A nanobody against the helix and loop surface of TsaE

A tryptophan, lying where a helix gives way to a loop, was the only aromatic residue in the site studied here. The target was the tRNA threonylcarbamoyladenosine biosynthesis protein TsaE from Bacteroidota, and the binder was a nanobody of 113 residues. All structures and binding effects described below were computed, and none was measured.

Target sequence: MEKQIQYQSLEQLPEVAAQITEFGKSELVWLFEGQMGAGKTTLIKALCANWGVTNHVQSPTFSIVNEYITETKETLYHFDFYRLKNEVEAMDMGVEEYFDSGNYCFVEWPSKIENLWPLNYLSIEISVQTDGSRLIILKKN

Starting nanobody: DVQLQASGGGSVQAGGSLRLSCVASQNIFRFFFMGWYRQVPGSQRERVALIIIGGIDYAGSVEGRFTISRDNAKNSIYLQMNNLKPEDSAVYYCRAYDFEEYWGQGTQVTVSS

Predicted starting complex, target first:
Amino acid sequence: MEKQIQYQSLEQLPEVAAQITEFGKSELVWLFEGQMGAGKTTLIKALCANWGVTNHVQSPTFSIVNEYITETKETLYHFDFYRLKNEVEAMDMGVEEYFDSGNYCFVEWPSKIENLWPLNYLSIEISVQTDGSRLIILKKN
Amino acid sequence: DVQLQASGGGSVQAGGSLRLSCVASQNIFRFFFMGWYRQVPGSQRERVALIIIGGIDYAGSVEGRFTISRDNAKNSIYLQMNNLKPEDSAVYYCRAYDFEEYWGQGTQVTVSS
């Protein structure tokens, strides 16, 4: 199943985040694909904000994973595998336990751990269009 | 720049009602959430009610008595406060978030026995 969303400005992000959440809420592991600068971290900030997370949401470049607690006391995990050296490093930090935790996991640079992806996930691909707008392609697996 | 103006506070007897309003200087569709917080002197601000796209959240102490609502056309949120108790006395602040935090000026609510 696939859905496409296009947006031109940050003002549209609350509605974009709501549409993504409605489409993908049945999947706990969300894999964010896109080139550097396409807007992955900004989109993650928007999704977290829709769960009432106002803590400093930023990519966990050195820690690999950040934990956020929502205003309604739910836990979100945010991964950034950009600097990951190999999949063994992800296994050593227990990534599979996070994916099996029952909490939402937002994963940047998921291709770095392609062999560790769960059977069920939401794929979120974001790209910059020629007119400067963003296209988001959503797929459930 | 975004400005929030809270109003509607006042004095009321216990069991009474008040309606707070918060008007934004810009389109509130841009905010990920808006809400109401309150503060008594010497304490931290505490959450009263939030409107989040995924739903509405109330503090346990006000659930069933307070109702938050939003009017996009008027760039406003409201807090209908029913069955007020003396412990609801506080300065009430509205909050909005769009990657930046915005707080309104407070409006005083005083509930007497």
């Amino acid at each position: 199943m696939e859905k496409q969303i296009q947006y031109q400005s940050l003002e549209q992000l609350p509605e974009v985040a709501a549409q993504i959440t409605e489409f993908g809420k049945s999947e706990l592991v969300w894999l964010f694909e896109g080139q550097m600068g396409a807007g992955k971290t900004t989109l993650i900030k928007a999704l977290c904000a829709n769960w009432g997370v106002t803590n400093h949401v930023q990519s966990p470049t050195f820690s690999i994973v950040n934990e956020y607690i929502t205003e309604t006391k739910e836990t979100l995990y945010h991964f950034d595998f950009y600097r990951l050296k190999n999949e063994v490093e992800a296994m050593d930090m227990g990534v599979e336990e996070y994916f099996d935790s029952g909490n939402y996991c937002f994963v940047e640079w998921p291709s770095k751990i392609e062999n560790l992806w769960p059977l069920n996930y939401l794929s979120i691909e974001i790209s910059v269009q020629t007119d400067g707008s963003r296209l988001i392609i959503l797929k459930k697996n | 720049d975004v400005q929030l103006q809270a109003s509607g506070g006042g004095s009321v007897q216990a069991g009474g009602s008040l309606r707070l309003s918060c008007v934004a200087s810009q389109n509130i569709f841009r905010f990920f959430f808006m809400g109401w917080y309150r503060q008594v002197p010497g304490s931290q601000r505490e959450r009263v009610a939030l409107i989040i796209i995924g739903g509405i959240d109330y503090a346990g102490s006000v659930e069933g008595r307070f109702t938050i609502s939003r009017d996009n056309a008027k760039n406003s949120i409201y807090l209908q406060m029913n069955n007020l108790k003396p412990e609801d006395s506080a300065v009430y602040y509205c909050r909005a978030y769009d990657f930046e935090e915005y707080w309104g000026q407070g409006t005083q609510v005083t509930v007497s026995s």

Residues were numbered sequentially along each chain, without an antibody numbering scheme. The tryptophan, W51, adjoined a helical surface including L13, P14, A18, A46 and A49, and a loop carrying G52 and T54. Another loop presented E71 and T72. Each round mutated the nanobody and compared the result with the parent sequence, the best design up to that point.

In the first round, L to G at position 50 and I to T at position 52 were together predicted to weaken binding. In the parent's CDR2, L50 had packed against the target's E71, while I52 had only grazed N50 and W51. The variant could not be placed reliably. Glycine removes a side chain and loosens the backbone, but the two mutations were not separated.

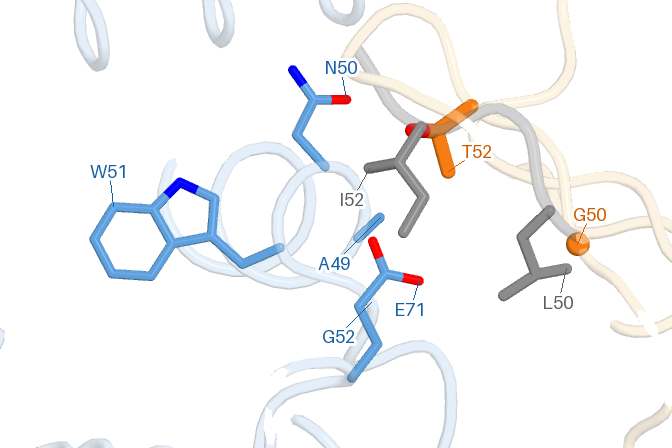
L to G at position 50 and I to T at position 52 near the target's N50, W51 and E71, with old side chains gray, new ones orange and target residues blue. Only one of the repeated predictions is pictured each time, with dashes for its possible hydrogen bonds; the description keeps to bonds found in a majority of the models.

R to K at position 95, in CDR3, was computed to be unfavorable. The arginine had formed a hydrogen bond to the target's T54 and a salt bridge with E71. Lysine kept the charge yet gave no dependable pose, suggesting that arginine's reach and multiple hydrogen-bond donors mattered.

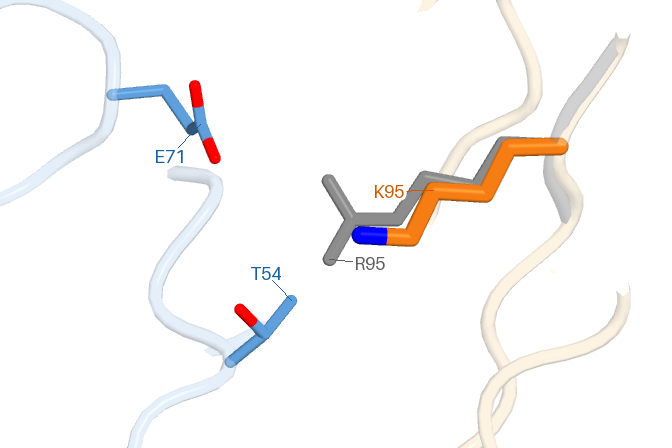
R to K at position 95, overlaid on the parent's pose, with target T54 and E71.

A variant combining F to W at position 32 with I to Y at position 53 was predicted to bind more weakly. F32 in CDR1 had rested on the target's L13, P14, A46 and A49, and I53 in CDR2 on A18 and N50. Either larger side chain may have crowded the helices, although the new binding geometry was uncertain.

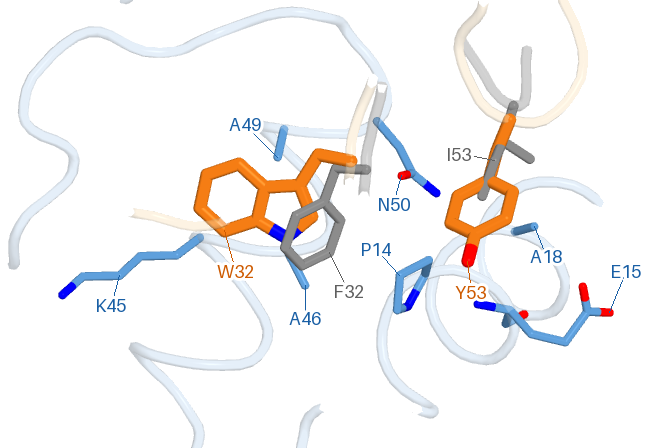
F to W at position 32 and I to Y at position 53, overlaid on the parent's pose, near target P14, A18, A46 and N50.

On its own, I to L at position 53 was far inferior by the score, and no reliable complex emerged. Leucine matches isoleucine in size and hydrophobicity but branches further from the backbone, so the fit against the target's A18 and N50 probably depended on shape.

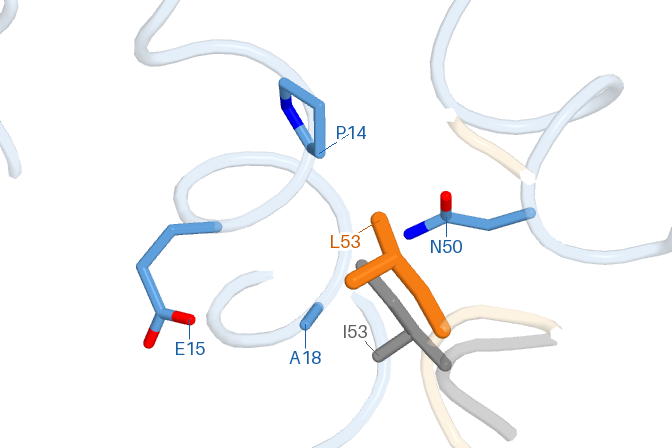
I to L at position 53, overlaid on the parent's pose, with target A18 and N50.

The fifth round paired F to S at position 99 with E to I at position 101, and was predicted to weaken binding greatly. Within CDR3, F99 had covered the target's L13, K45 and A46, whereas E101 had merely brushed T54. Losing the ring was a plausible cause, but neither mutation was tested alone and the pose was unresolved.

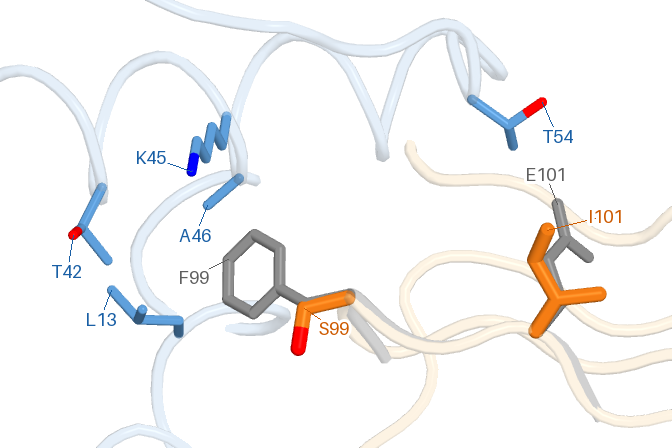
F to S at position 99 and E to I at position 101, overlaid on the parent's pose, near target L13, K45, A46 and T54.

R to Q at position 95 with F to T at position 99 was computed to be strongly unfavorable. Glutamine could not form a salt bridge with the target's E71, and threonine offered little surface to L13, K45 and A46. Either loss might explain why the variant had no clear placement.

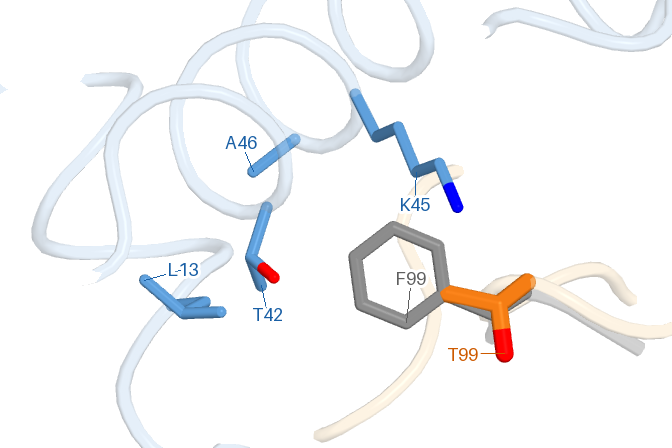
F to T at position 99, overlaid on the parent's pose, with target L13, K45 and A46.

With Y to H at position 97, the nanobody was predicted to bind more weakly. This CDR3 tyrosine had lain against the target's A49 and T54. The smaller, more polar histidine may have covered them less well, though its contacts could not be established.

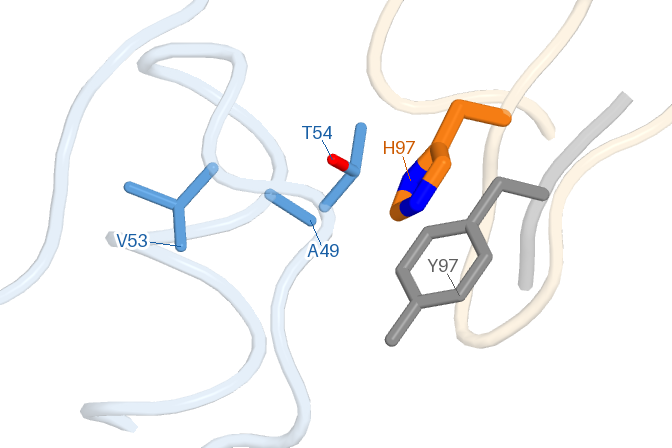
Y to H at position 97 beside target A49, V53 and T54.

I to V at position 52 together with F to L at position 99 was inferior by the score and left the pose in doubt. Both mutations preserved hydrophobicity while reducing size. The nanobody's I52 had made little contact, so poorer coverage of the target's L13, K45 and A46 by leucine seemed the likelier explanation.

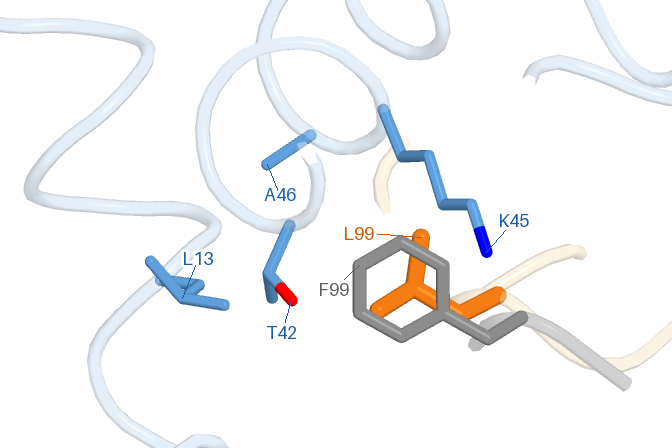
F to L at position 99 beside target L13, K45 and A46.

Introducing F to Q at position 33 and R to E at position 95 was predicted to weaken binding severely. F33 in CDR1 had packed on the target's G52 and T54. The pair removed that ring and put a negative charge where arginine had met E71, which could have caused repulsion. No trustworthy pose was available to confirm this.

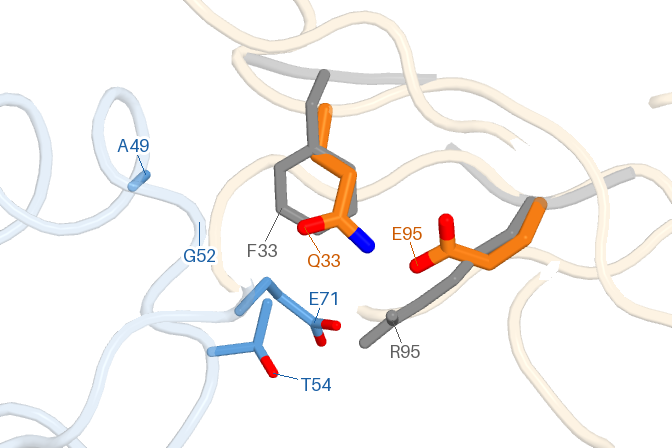
F to Q at position 33 and R to E at position 95, overlaid on the parent's pose, near target G52, T54 and E71.

In the tenth round, R to L at position 30 and D to N at position 57 were jointly computed to be unfavorable. R30 in CDR1 had sat loosely by the target's E11 and P14, and D57 in CDR2 had packed on T72. Each mutation removed a charge, but with the complex poorly defined, neither could be singled out.

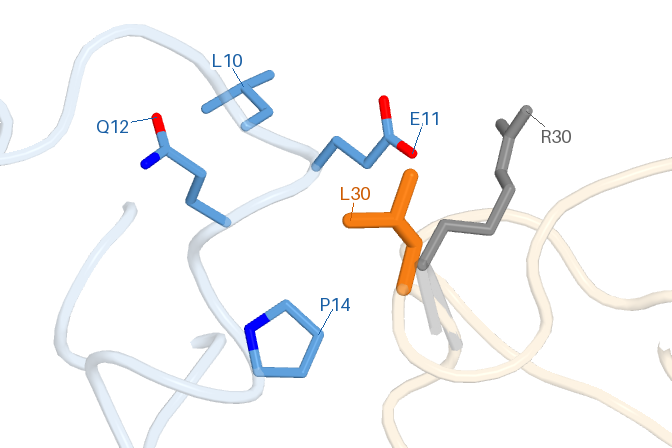
R to L at position 30, overlaid on the parent's pose, near target E11 and P14.

The variant carrying F to S at position 29 and I to T at position 52 was predicted to bind much more tightly. In CDR1, F29 had scarcely reached the target's P14, whereas S29 formed a hydrogen bond to E15. T52 packed on W51, which isoleucine had only skimmed. The nanobody's I53 also gained contact with T21, while F99 lost contact with L13. Smaller, polar side chains may have let the loops settle against the helices, though the credit could not be divided. Both mutations entered the parent sequence.

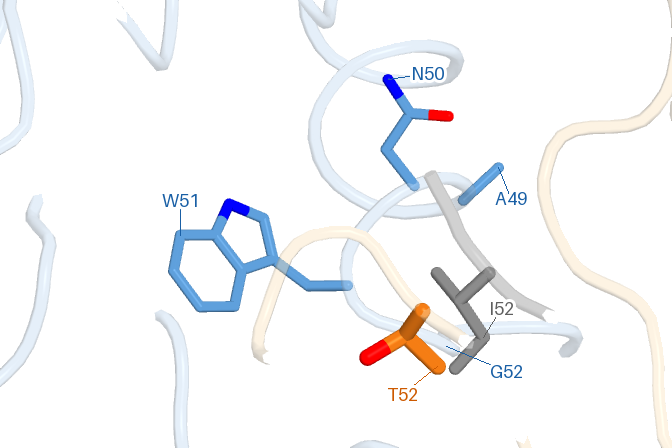
I to T at position 52 beside target N50, W51 and G52.

F to T at position 33 was far inferior by the score to this new parent, and the variant lacked a convincing pose. The target's G52 has no side chain, so the flat ring had probably covered backbone there, along with T54, in a way threonine could not.

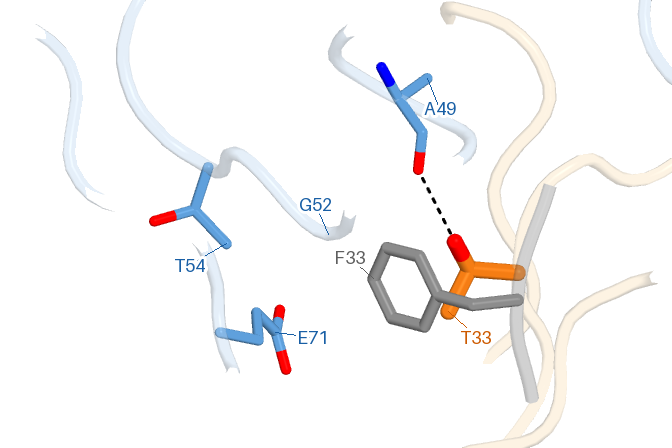
F to T at position 33 near target G52 and T54.

Combining F to L at position 31 with I to V at position 53 was predicted to weaken binding. Position 31 in CDR1 remained marginal to the target's P14. I53 had packed on A18, T21, N50 and W51 and shared a backbone hydrogen bond with N50, but valine retained only A18. The bond from S29 to E15 also disappeared. The shorter side chain at position 53 was the more likely cause.

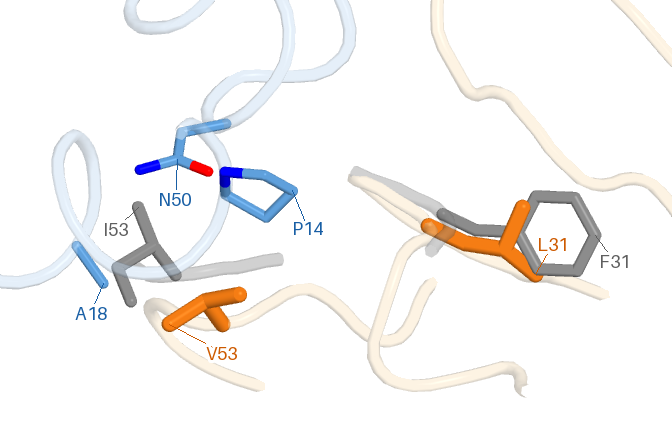
F to L at position 31 and I to V at position 53, with the parent overlaid on the new pose, near target P14, A18 and N50.

G to S at position 54 with F to M at position 99 was computed to be highly unfavorable. The CDR2 glycine had been at the fringe of the target's W51, and F99 had packed on K45 and A46. Serine may have strained the loop, or flexible methionine may have replaced the ring poorly; the modelled complex was too uncertain to tell.

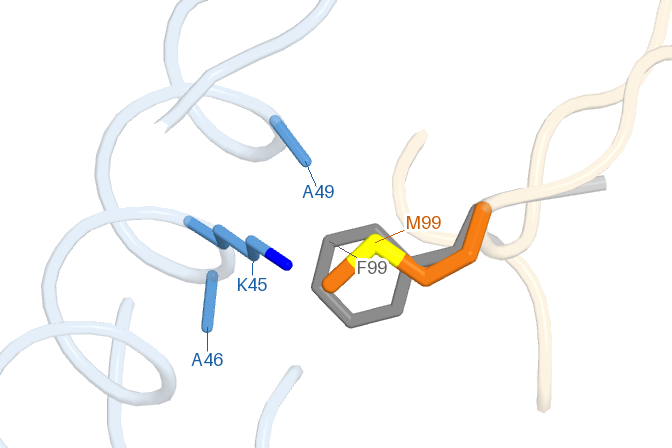
F to M at position 99 beside target K45, A46 and A49.

With F to Y at position 32 and G to W at position 54, the nanobody was predicted to bind far more weakly. Y32 kept the target's P14, A46, A49 and N50 but lost L13. W54 reached the target's T21, K25, W51 and Y104, and F99 gained A49. However, S29 lost its bond to E15, L50 left E71, and T52 left W51. The added bulk appeared to buy new contacts by displacing established ones.

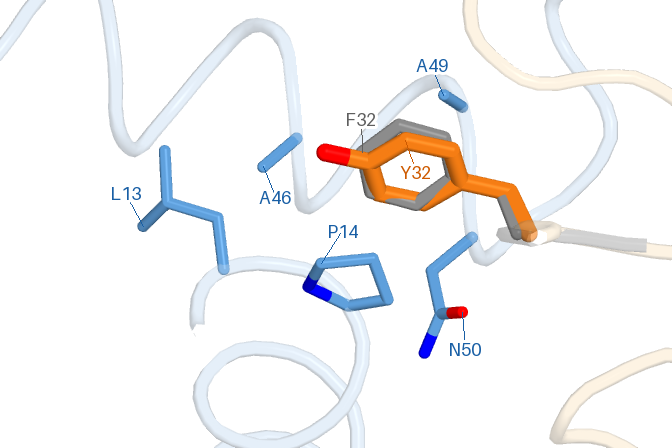
F to Y at position 32 among target L13, P14, A46, A49 and N50.

D to N at position 98, in CDR3, was predicted to strengthen binding and was carried forward. Neither side chain touched the target consistently, so the contacts did not explain the gain. Removing a negative charge may have suited this glutamate-rich site or altered the loop's conformation.

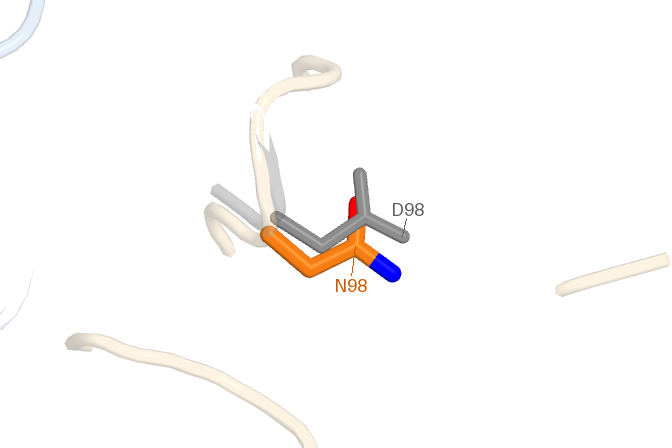
D to N at position 98, with no target residue close enough to be drawn.

The best design thus carried F to S at position 29, I to T at position 52 and D to N at position 98. It was far superior by the score to the starting nanobody, and its interface was modelled with confidence.

Final nanobody: DVQLQASGGGSVQAGGSLRLSCVASQNISRFFFMGWYRQVPGSQRERVALITIGGIDYAGSVEGRFTISRDNAKNSIYLQMNNLKPEDSAVYYCRAYNFEEYWGQGTQVTVSS

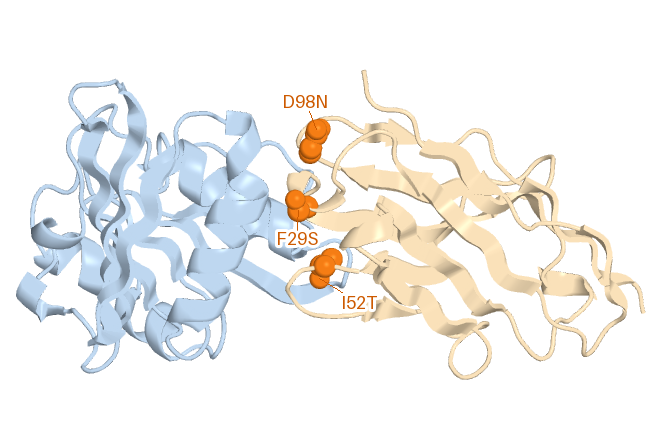
The final complex, with the target pale blue, the nanobody pale orange and side chains that differ from the start shown as orange spheres.

Overall, the predictions favored aromatic coverage of the target's small, largely nonpolar residues: F32 over L13, P14, A46 and A49, F33 over G52 and T54, Y97 over A49 and T54, and F99 over K45 and A46, although positions 32 and 99 were only varied alongside other mutations. They favored isoleucine at position 53, against A18, T21, N50 and W51, and arginine at position 95, paired with E71. In the final model, the nanobody's Y37 and R47 also hydrogen-bonded to E71, R30 formed a salt bridge with E11, and D57 packed on T72. The preferred changes were small and polar: serine facing E15 together with threonine against W51, and neutral asparagine at position 98. The predictions argued against shrinking the contacting rings, adding bulk at positions 32 and 54 together, and replacing I53 or R95 even with close chemical relatives.